# Mutating a nanobody against an HTH merR-type domain-containing protein

The target is a bacterial HTH merR-type domain-containing protein: MANSKTIIHHSLFAEKEVEMDKKERQRRGLLKIGEVAKLCGVPKSTIRYYTDMGILKYVARTPGGVRLYPARETLMKMEMIKSLNKRRFTLKEIIEKLKK

The starting nanobody, numbered sequentially along its chain, is: QVQLQESGGGLVQAGGSLRLSCAASGSTSSINSTGWYRQAPGKQRELLASILSSGLTIYADSVKDRFTISRDNAKNTVYLQINSLKPEDTAVYYCNSATLGSSGSVTDYWGQGTQVTVSS

All structures and outcomes here come from comparing computer predictions of the interface, not from measurements.

## The helix around target Arg72 and Met76

The first variant changes binder isoleucine 58 to leucine and serine 103 to threonine. Ile58, in CDR2, rests against target Leu75, while Ser103, in CDR3, only grazes the target's C-terminal residues. For this pair, predicted binding is steady, and the starting sequence remains the working design. Leu58 keeps target Leu75 and adds Leu39, and binder Asp61 gains a salt bridge to target Lys22. Extra contacts need not make a better design.

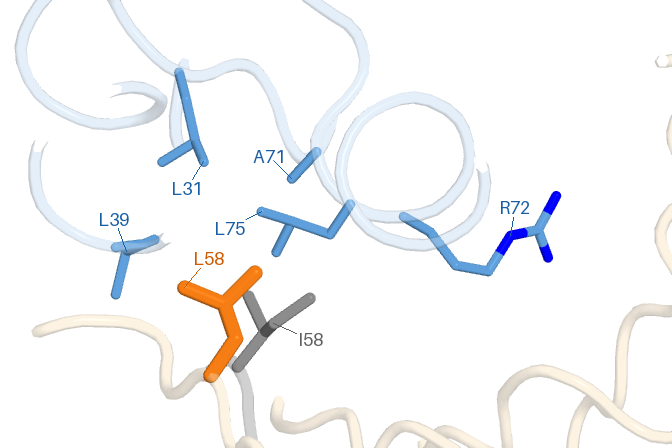
Isoleucine 58 to leucine near target Leu39 and Leu75, with the old side chain gray, the new one orange and target residues blue. The close-ups each come from a single predicted structure, whose polar contacts are dashed; some don't hold up in repeat predictions, and the text doesn't count them.

Next, binder asparagine 32 becomes proline and glycine 104 becomes threonine. Asn32, in CDR1, lies against target Met76, and Gly104 brushes target Lys77, Lys97 and Leu98. This binder is predicted to hold the target far more loosely. It cannot be placed reliably, so its contacts are unknown. Both mutations restrict backbone freedom, which may distort the loops.

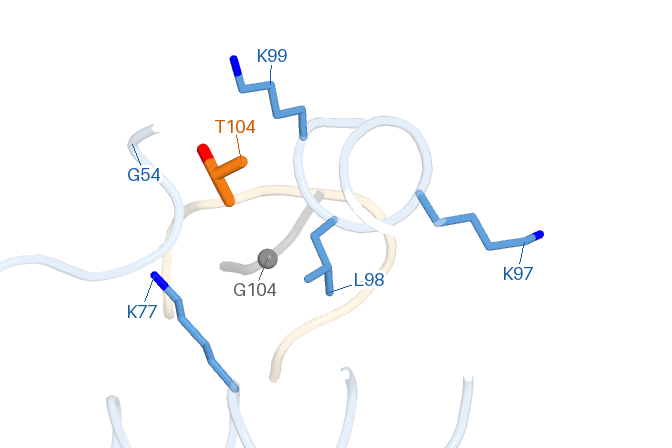
Glycine 104 to threonine near target Lys77, Lys97 and Leu98.

Within CDR3, asparagine 96 goes to serine and threonine 99 to serine. Asn96 hydrogen-bonds to target Arg72, while Thr99 hardly reaches target Met76. In the model, the pair likely favors complex formation, and it becomes the working design. Ser96 keeps a hydrogen bond to target Arg72 and adds one involving backbone. A smaller side chain may let the arginine settle better, though neither mutation is tested alone.

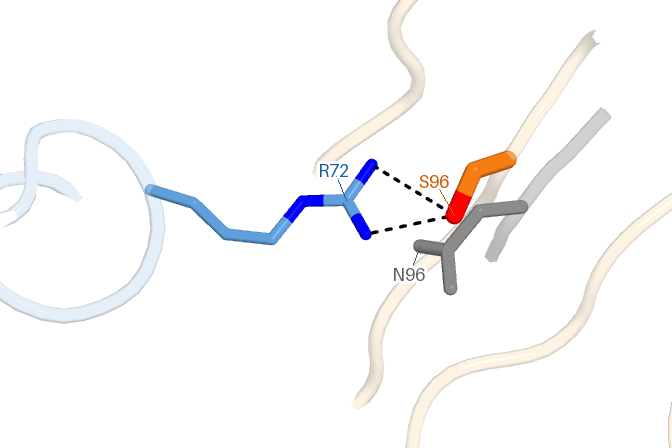
Asparagine 96 to serine beside target Arg72.

Binder threonine 34 to valine comes with leucine 100 to isoleucine. Thr34 skims target Arg72, and Leu100 nestles against target Met76, Lys77 and Met80. The variant is expected to bind less avidly than the working design. Ile100 keeps those partners, and Val34 makes no lasting contact. Binder Ser33 and Tyr37 gain hydrogen bonds to target Arg72, but CDR2 loses packing against target Leu39 and Leu75, which may outweigh the gain.

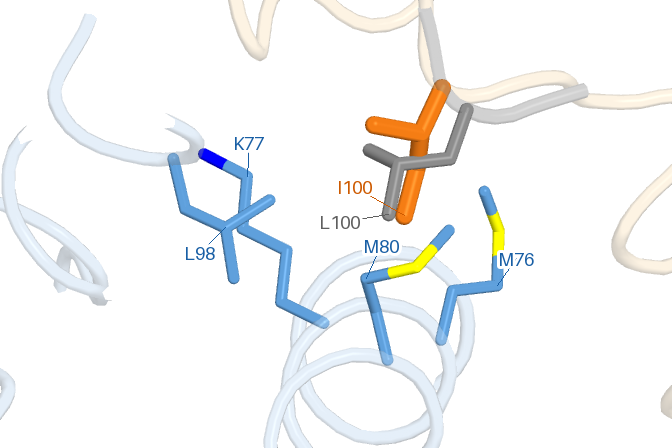
Leucine 100 to isoleucine among target Met76, Lys77 and Met80.

## Where CDR2 and CDR3 meet the helix

Binder leucine 56 becomes phenylalanine and alanine 98 becomes lysine. Leu56 covers target Leu39 and Leu75, while Ala98 sits against target Arg72 and Met76. For these mutations, predicted binding is much lower, and no dependable arrangement emerges. Lysine plausibly brings bulk and positive charge too near the arginine, although the larger ring could also interfere.

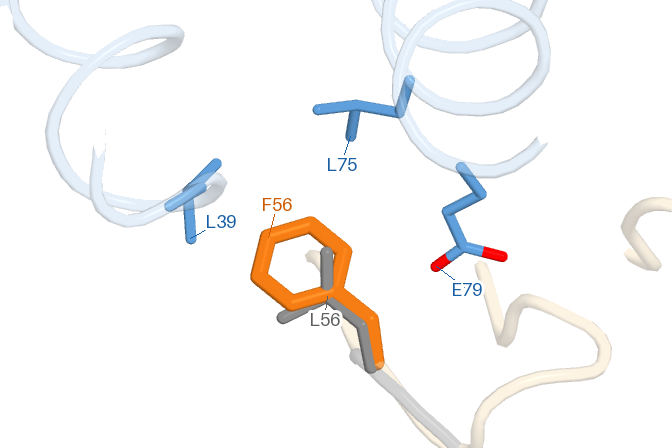
Leucine 56 to phenylalanine, laid onto the working design's pose, near target Leu39, Leu75 and Glu79.

Another variant takes binder serine 54 to histidine and valine 106 to lysine. Ser54 hydrogen-bonds to target Glu79, and Val106 contacts target Glu73 and Met76. The modelled grip on the target is far looser, with the binder's placement uncertain. Lysine might seem a good partner for a glutamate, but these sites may need compact side chains more than opposite charges.

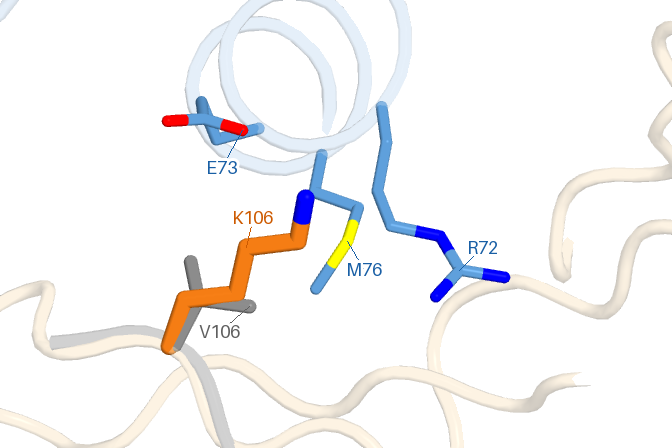
Valine 106 to lysine, laid onto the working design's pose, near target Arg72, Glu73 and Met76.

Binder leucine 52 changes to phenylalanine and leucine 100 to alanine. Leu52 lies across target Leu75, Met76 and Glu79, and Leu100 across target Met76, Lys77 and Met80. The pair is predicted to strongly disfavor complex formation. Phe52 keeps its neighbors and adds target Arg72, but Ala100 reaches only target Met80. Binder Leu56 and Val106 also lose some packing. The ring apparently cannot make up for the lost hydrophobic cover, and may itself crowd the helix.

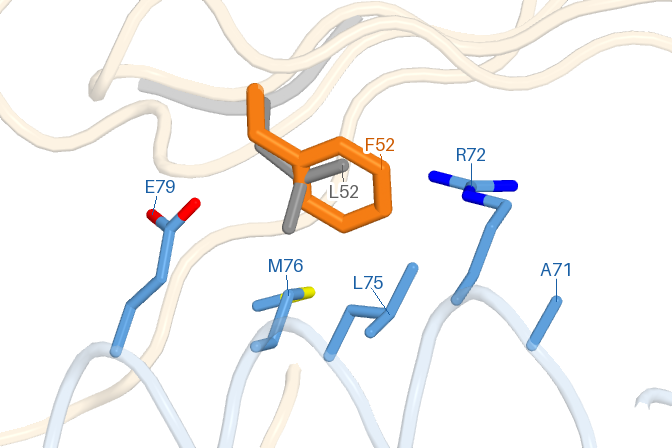
Leucine 52 to phenylalanine among target Arg72, Leu75, Met76 and Glu79.

Binder asparagine 32 to tyrosine is paired with serine 103 to aspartate. Asn32 touches target Met76, and Ser103 skirts the target's C-terminus. The variant is expected to bind less avidly than the working design. It docks differently, with Tyr32 against target Leu39 and Leu75 and Asp103 just reaching target Gln26. The aromatic ring may draw the binder toward those leucines at the expense of its original fit.

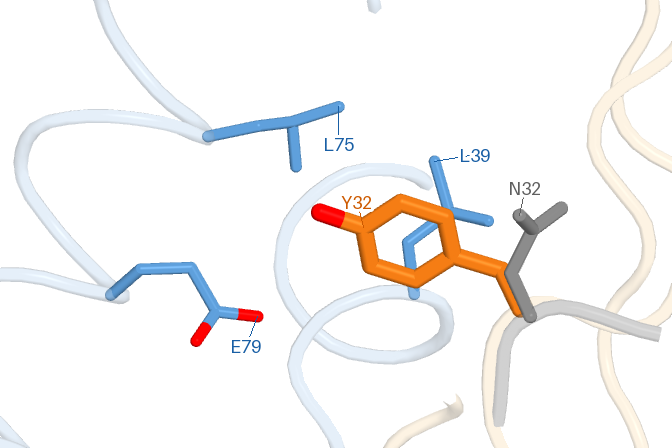
Asparagine 32 to tyrosine near target Leu39, Leu75 and Glu79, with the old binder laid onto the variant's pose.

Binder asparagine 32 now goes to arginine, and leucine 100 to isoleucine. Both old residues touch target Met76, and Leu100 also meets target Lys77 and Met80. For this combination, computed binding is lower. Arg32 stays on target Met76, but Ile100 loses target Met80 and binder Leu56 loses target Leu75. Both Ile100 variants fare worse, suggesting that branching nearer the backbone fits poorly, though neither isolates the mutation.

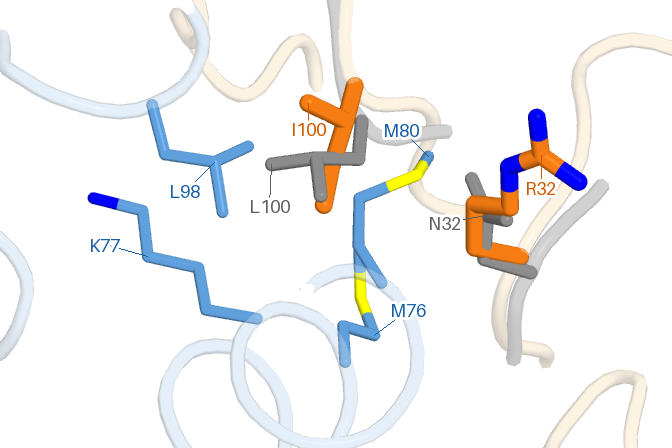
Leucine 100 to isoleucine and asparagine 32 to arginine near target Met76, Lys77 and Met80.

Binder serines 54 and 96 each become aspartate. They hydrogen-bond to target Glu79 and Arg72, respectively. This binder is predicted to attach far more loosely. Asp96 forms a salt bridge with target Arg72, but Asp54 puts its negative charge beside target Glu79. That repulsion probably costs more than the bridge returns.

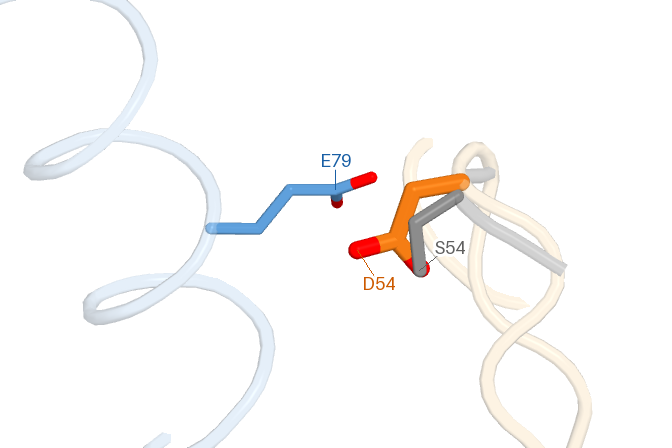
Serine 54 to aspartate beside target Glu79.

In CDR3, glycine 104 becomes proline and valine 106 becomes arginine. Gly104 lightly touches target Lys77 and the C-terminal residues, while Val106 leans on target Glu73 and Met76. By prediction, the pair heavily disfavors complex formation, leaving no trustworthy pose. A long cation may again be a poor substitute for valine, and proline may bend the loop out of shape.

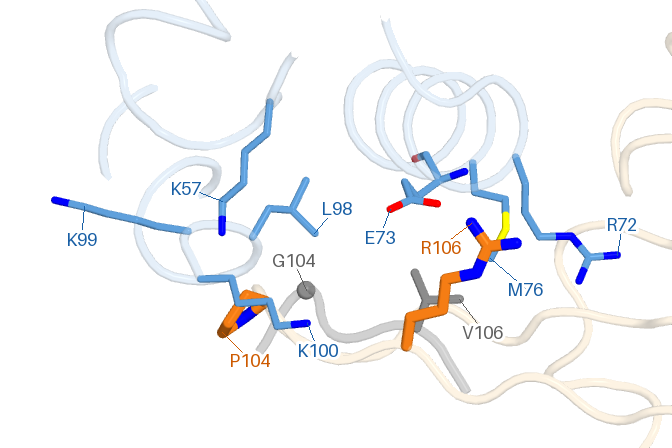
Valine 106 to arginine and glycine 104 to proline, laid onto the working design's pose, near target Glu73, Met76 and Leu98.

## Target Arg72 and the neighboring loops

Binder glycine 35 changes to arginine and leucine 56 to proline. Gly35 is just within reach of target Arg72, and Leu56 rests on target Leu39 and Leu75. The variant is expected to bind far less avidly than the working design. The binder relocates: Arg35 hydrogen-bonds to the backbone of target Lys38, and Pro56 meets target Lys82. The original site probably has no room for another arginine, and proline gives up leucine's hydrophobic reach.

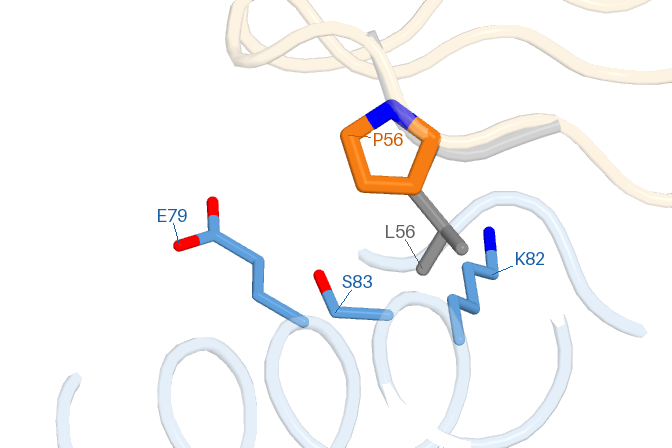
Leucine 56 to proline near target Glu79, Lys82 and Ser83, with the old binder laid onto the variant's pose.

Binder serine 96 returns to asparagine while aspartate 108 becomes glutamine. Both engage target Arg72, Ser96 through hydrogen bonds and Asp108 through a salt bridge. For this pair, predicted binding is higher, and it becomes the working design. Gln108 scarcely contacts the arginine, but Asn96 keeps the serine's bonding, and binder Ser33 and Tyr37 add hydrogen bonds to it. This neutral network may more than replace the bridge, despite some lost contacts elsewhere. Serine is evidently not essential at position 96.

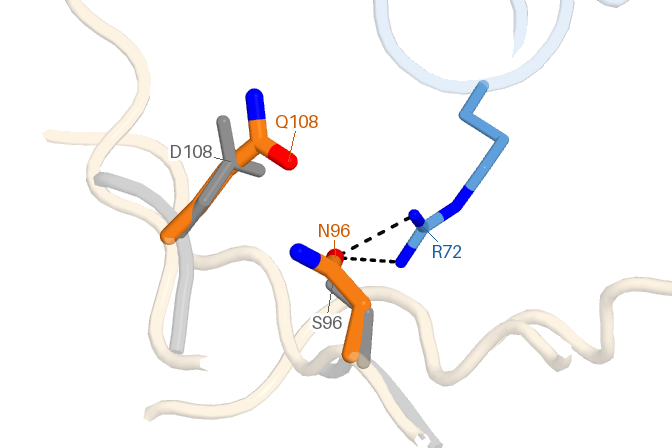
Serine 96 to asparagine and aspartate 108 to glutamine around target Arg72.

Binder threonine 34 goes to leucine and serine 103 to threonine. The old residues only graze the target, at Arg72 and the C-terminus respectively. This binder is modelled to hold the target more loosely. The new side chains remain marginal, but binder Asn96 loses its backbone hydrogen bond with target Arg72, while binder Gln44 regains a hydrogen bond to target Arg27. Since Thr103 appeared earlier in a variant with steady predicted binding, an indirect disturbance from Leu34 seems the likelier cause.

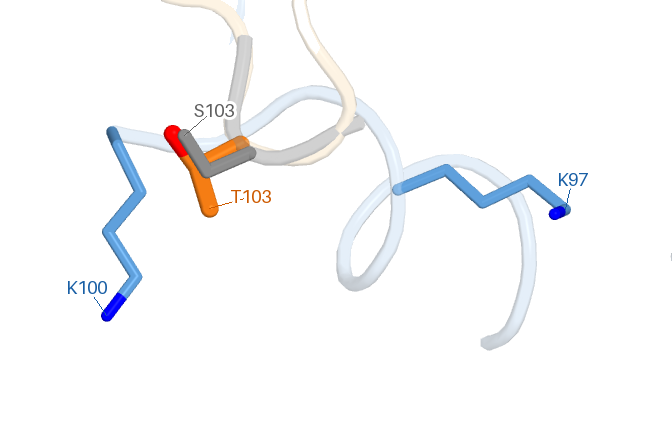
Serine 103 to threonine near target Lys97 and Lys100, with the old binder laid onto the variant's pose.

Binder leucine 100 becomes tryptophan and valine 106 becomes threonine. Both flank target Met76, with Leu100 also on target Lys77 and Met80 and Val106 on target Glu73. The mutations are computed to sharply disfavor complex formation, and the binder's position is unresolved. Tryptophan may be too large, while threonine brings a hydroxyl to a packing site.

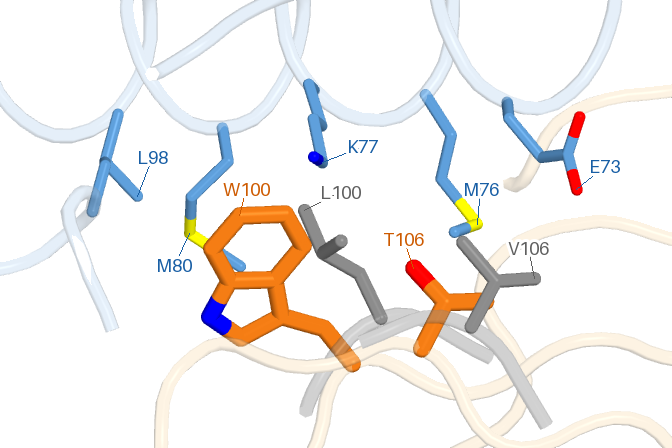
Leucine 100 to tryptophan and valine 106 to threonine near target Glu73, Met76, Lys77 and Met80.

Binder serine 97 changes to asparagine and threonine 107 to isoleucine. Ser97 brushes target Arg72, and Thr107 has no consistent target contact. The variant is expected to bind more avidly than the working design, and replaces it. Neither position gains a contact. Instead, binder Ile31 settles onto target Met76, Glu79 and Met80 as binder Asn32 withdraws from the first of these, and binder Ser50 loses a hydrogen bond to target Arg72. Better hydrophobic cover may account for the gain, but the contacts do not show how the mutations produce it.

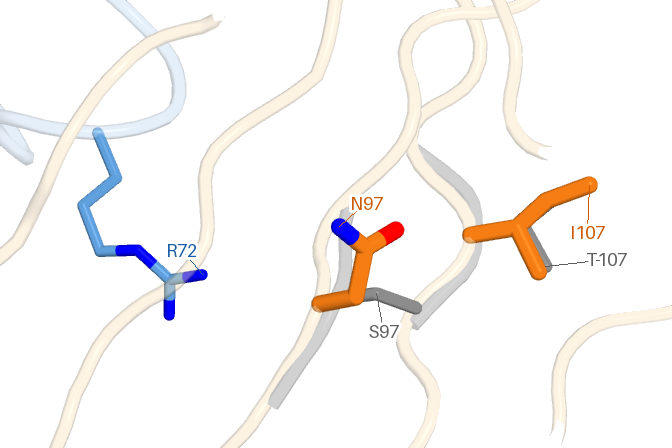
Serine 97 to asparagine and threonine 107 to isoleucine, shown with target Arg72.

In CDR1, asparagine 32 becomes serine and glycine 35 becomes leucine. They make only glancing contact with target Met76 and Arg72, respectively. For these mutations, predicted binding is much lower, with no reliable placement. Like the Arg35 variant, this suggests that position 35 has little room for a side chain.

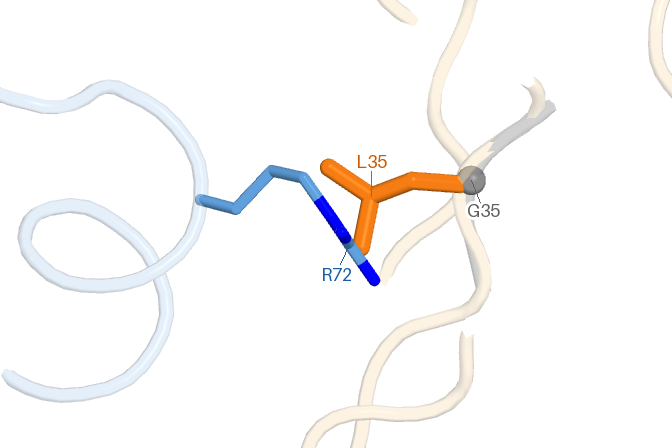
Glycine 35 to leucine, laid onto the working design's pose, beside target Arg72.

## The whole interface

The best design carries threonine 99 to serine, aspartate 108 to glutamine, serine 97 to asparagine and threonine 107 to isoleucine. It is predicted to bind far better than the start, with a confidently modelled interface.

Its sequence is: QVQLQESGGGLVQAGGSLRLSCAASGSTSSINSTGWYRQAPGKQRELLASILSSGLTIYADSVKDRFTISRDNAKNTVYLQINSLKPEDTAVYYCNNASLGSSGSVIQYWGQGTQVTVSS

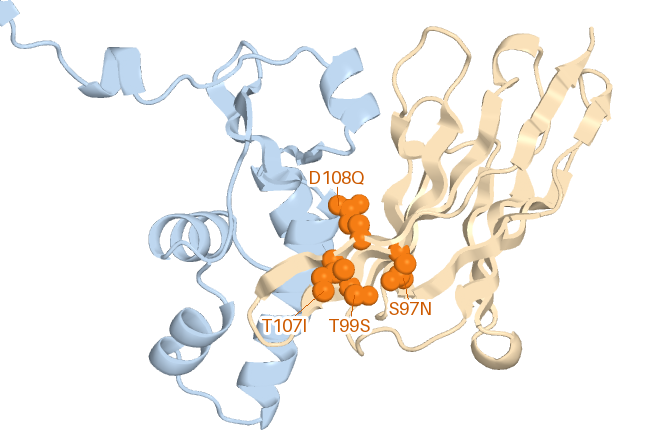
The final complex, with the target pale blue, the binder pale orange and side chains that differ from the start as orange spheres.

The predictions favor aliphatic side chains over target Leu39, Leu75, Met76 and Met80, supplied by binder Ile31, Leu52, Leu56, Ala98, Leu100 and Val106. They favor neutral hydrogen-bonding partners for the nearby charges: binder Ser33, Tyr37 and Asn96 for target Arg72, and binder Ser53 and Ser54 for target Glu79. The framework contributes too, with binder Arg45 and Leu47 making backbone hydrogen bonds to target Arg27, and binder Asp61 engaging target Lys22 and Gln26.

On the binder, the predictions argue against negative charge at 54, long cations at 98 or 106, bulk at 35, prolines in the loops, and replacing Asn32 or Leu100. Because every mutation comes with a partner, each of these preferences remains an inference.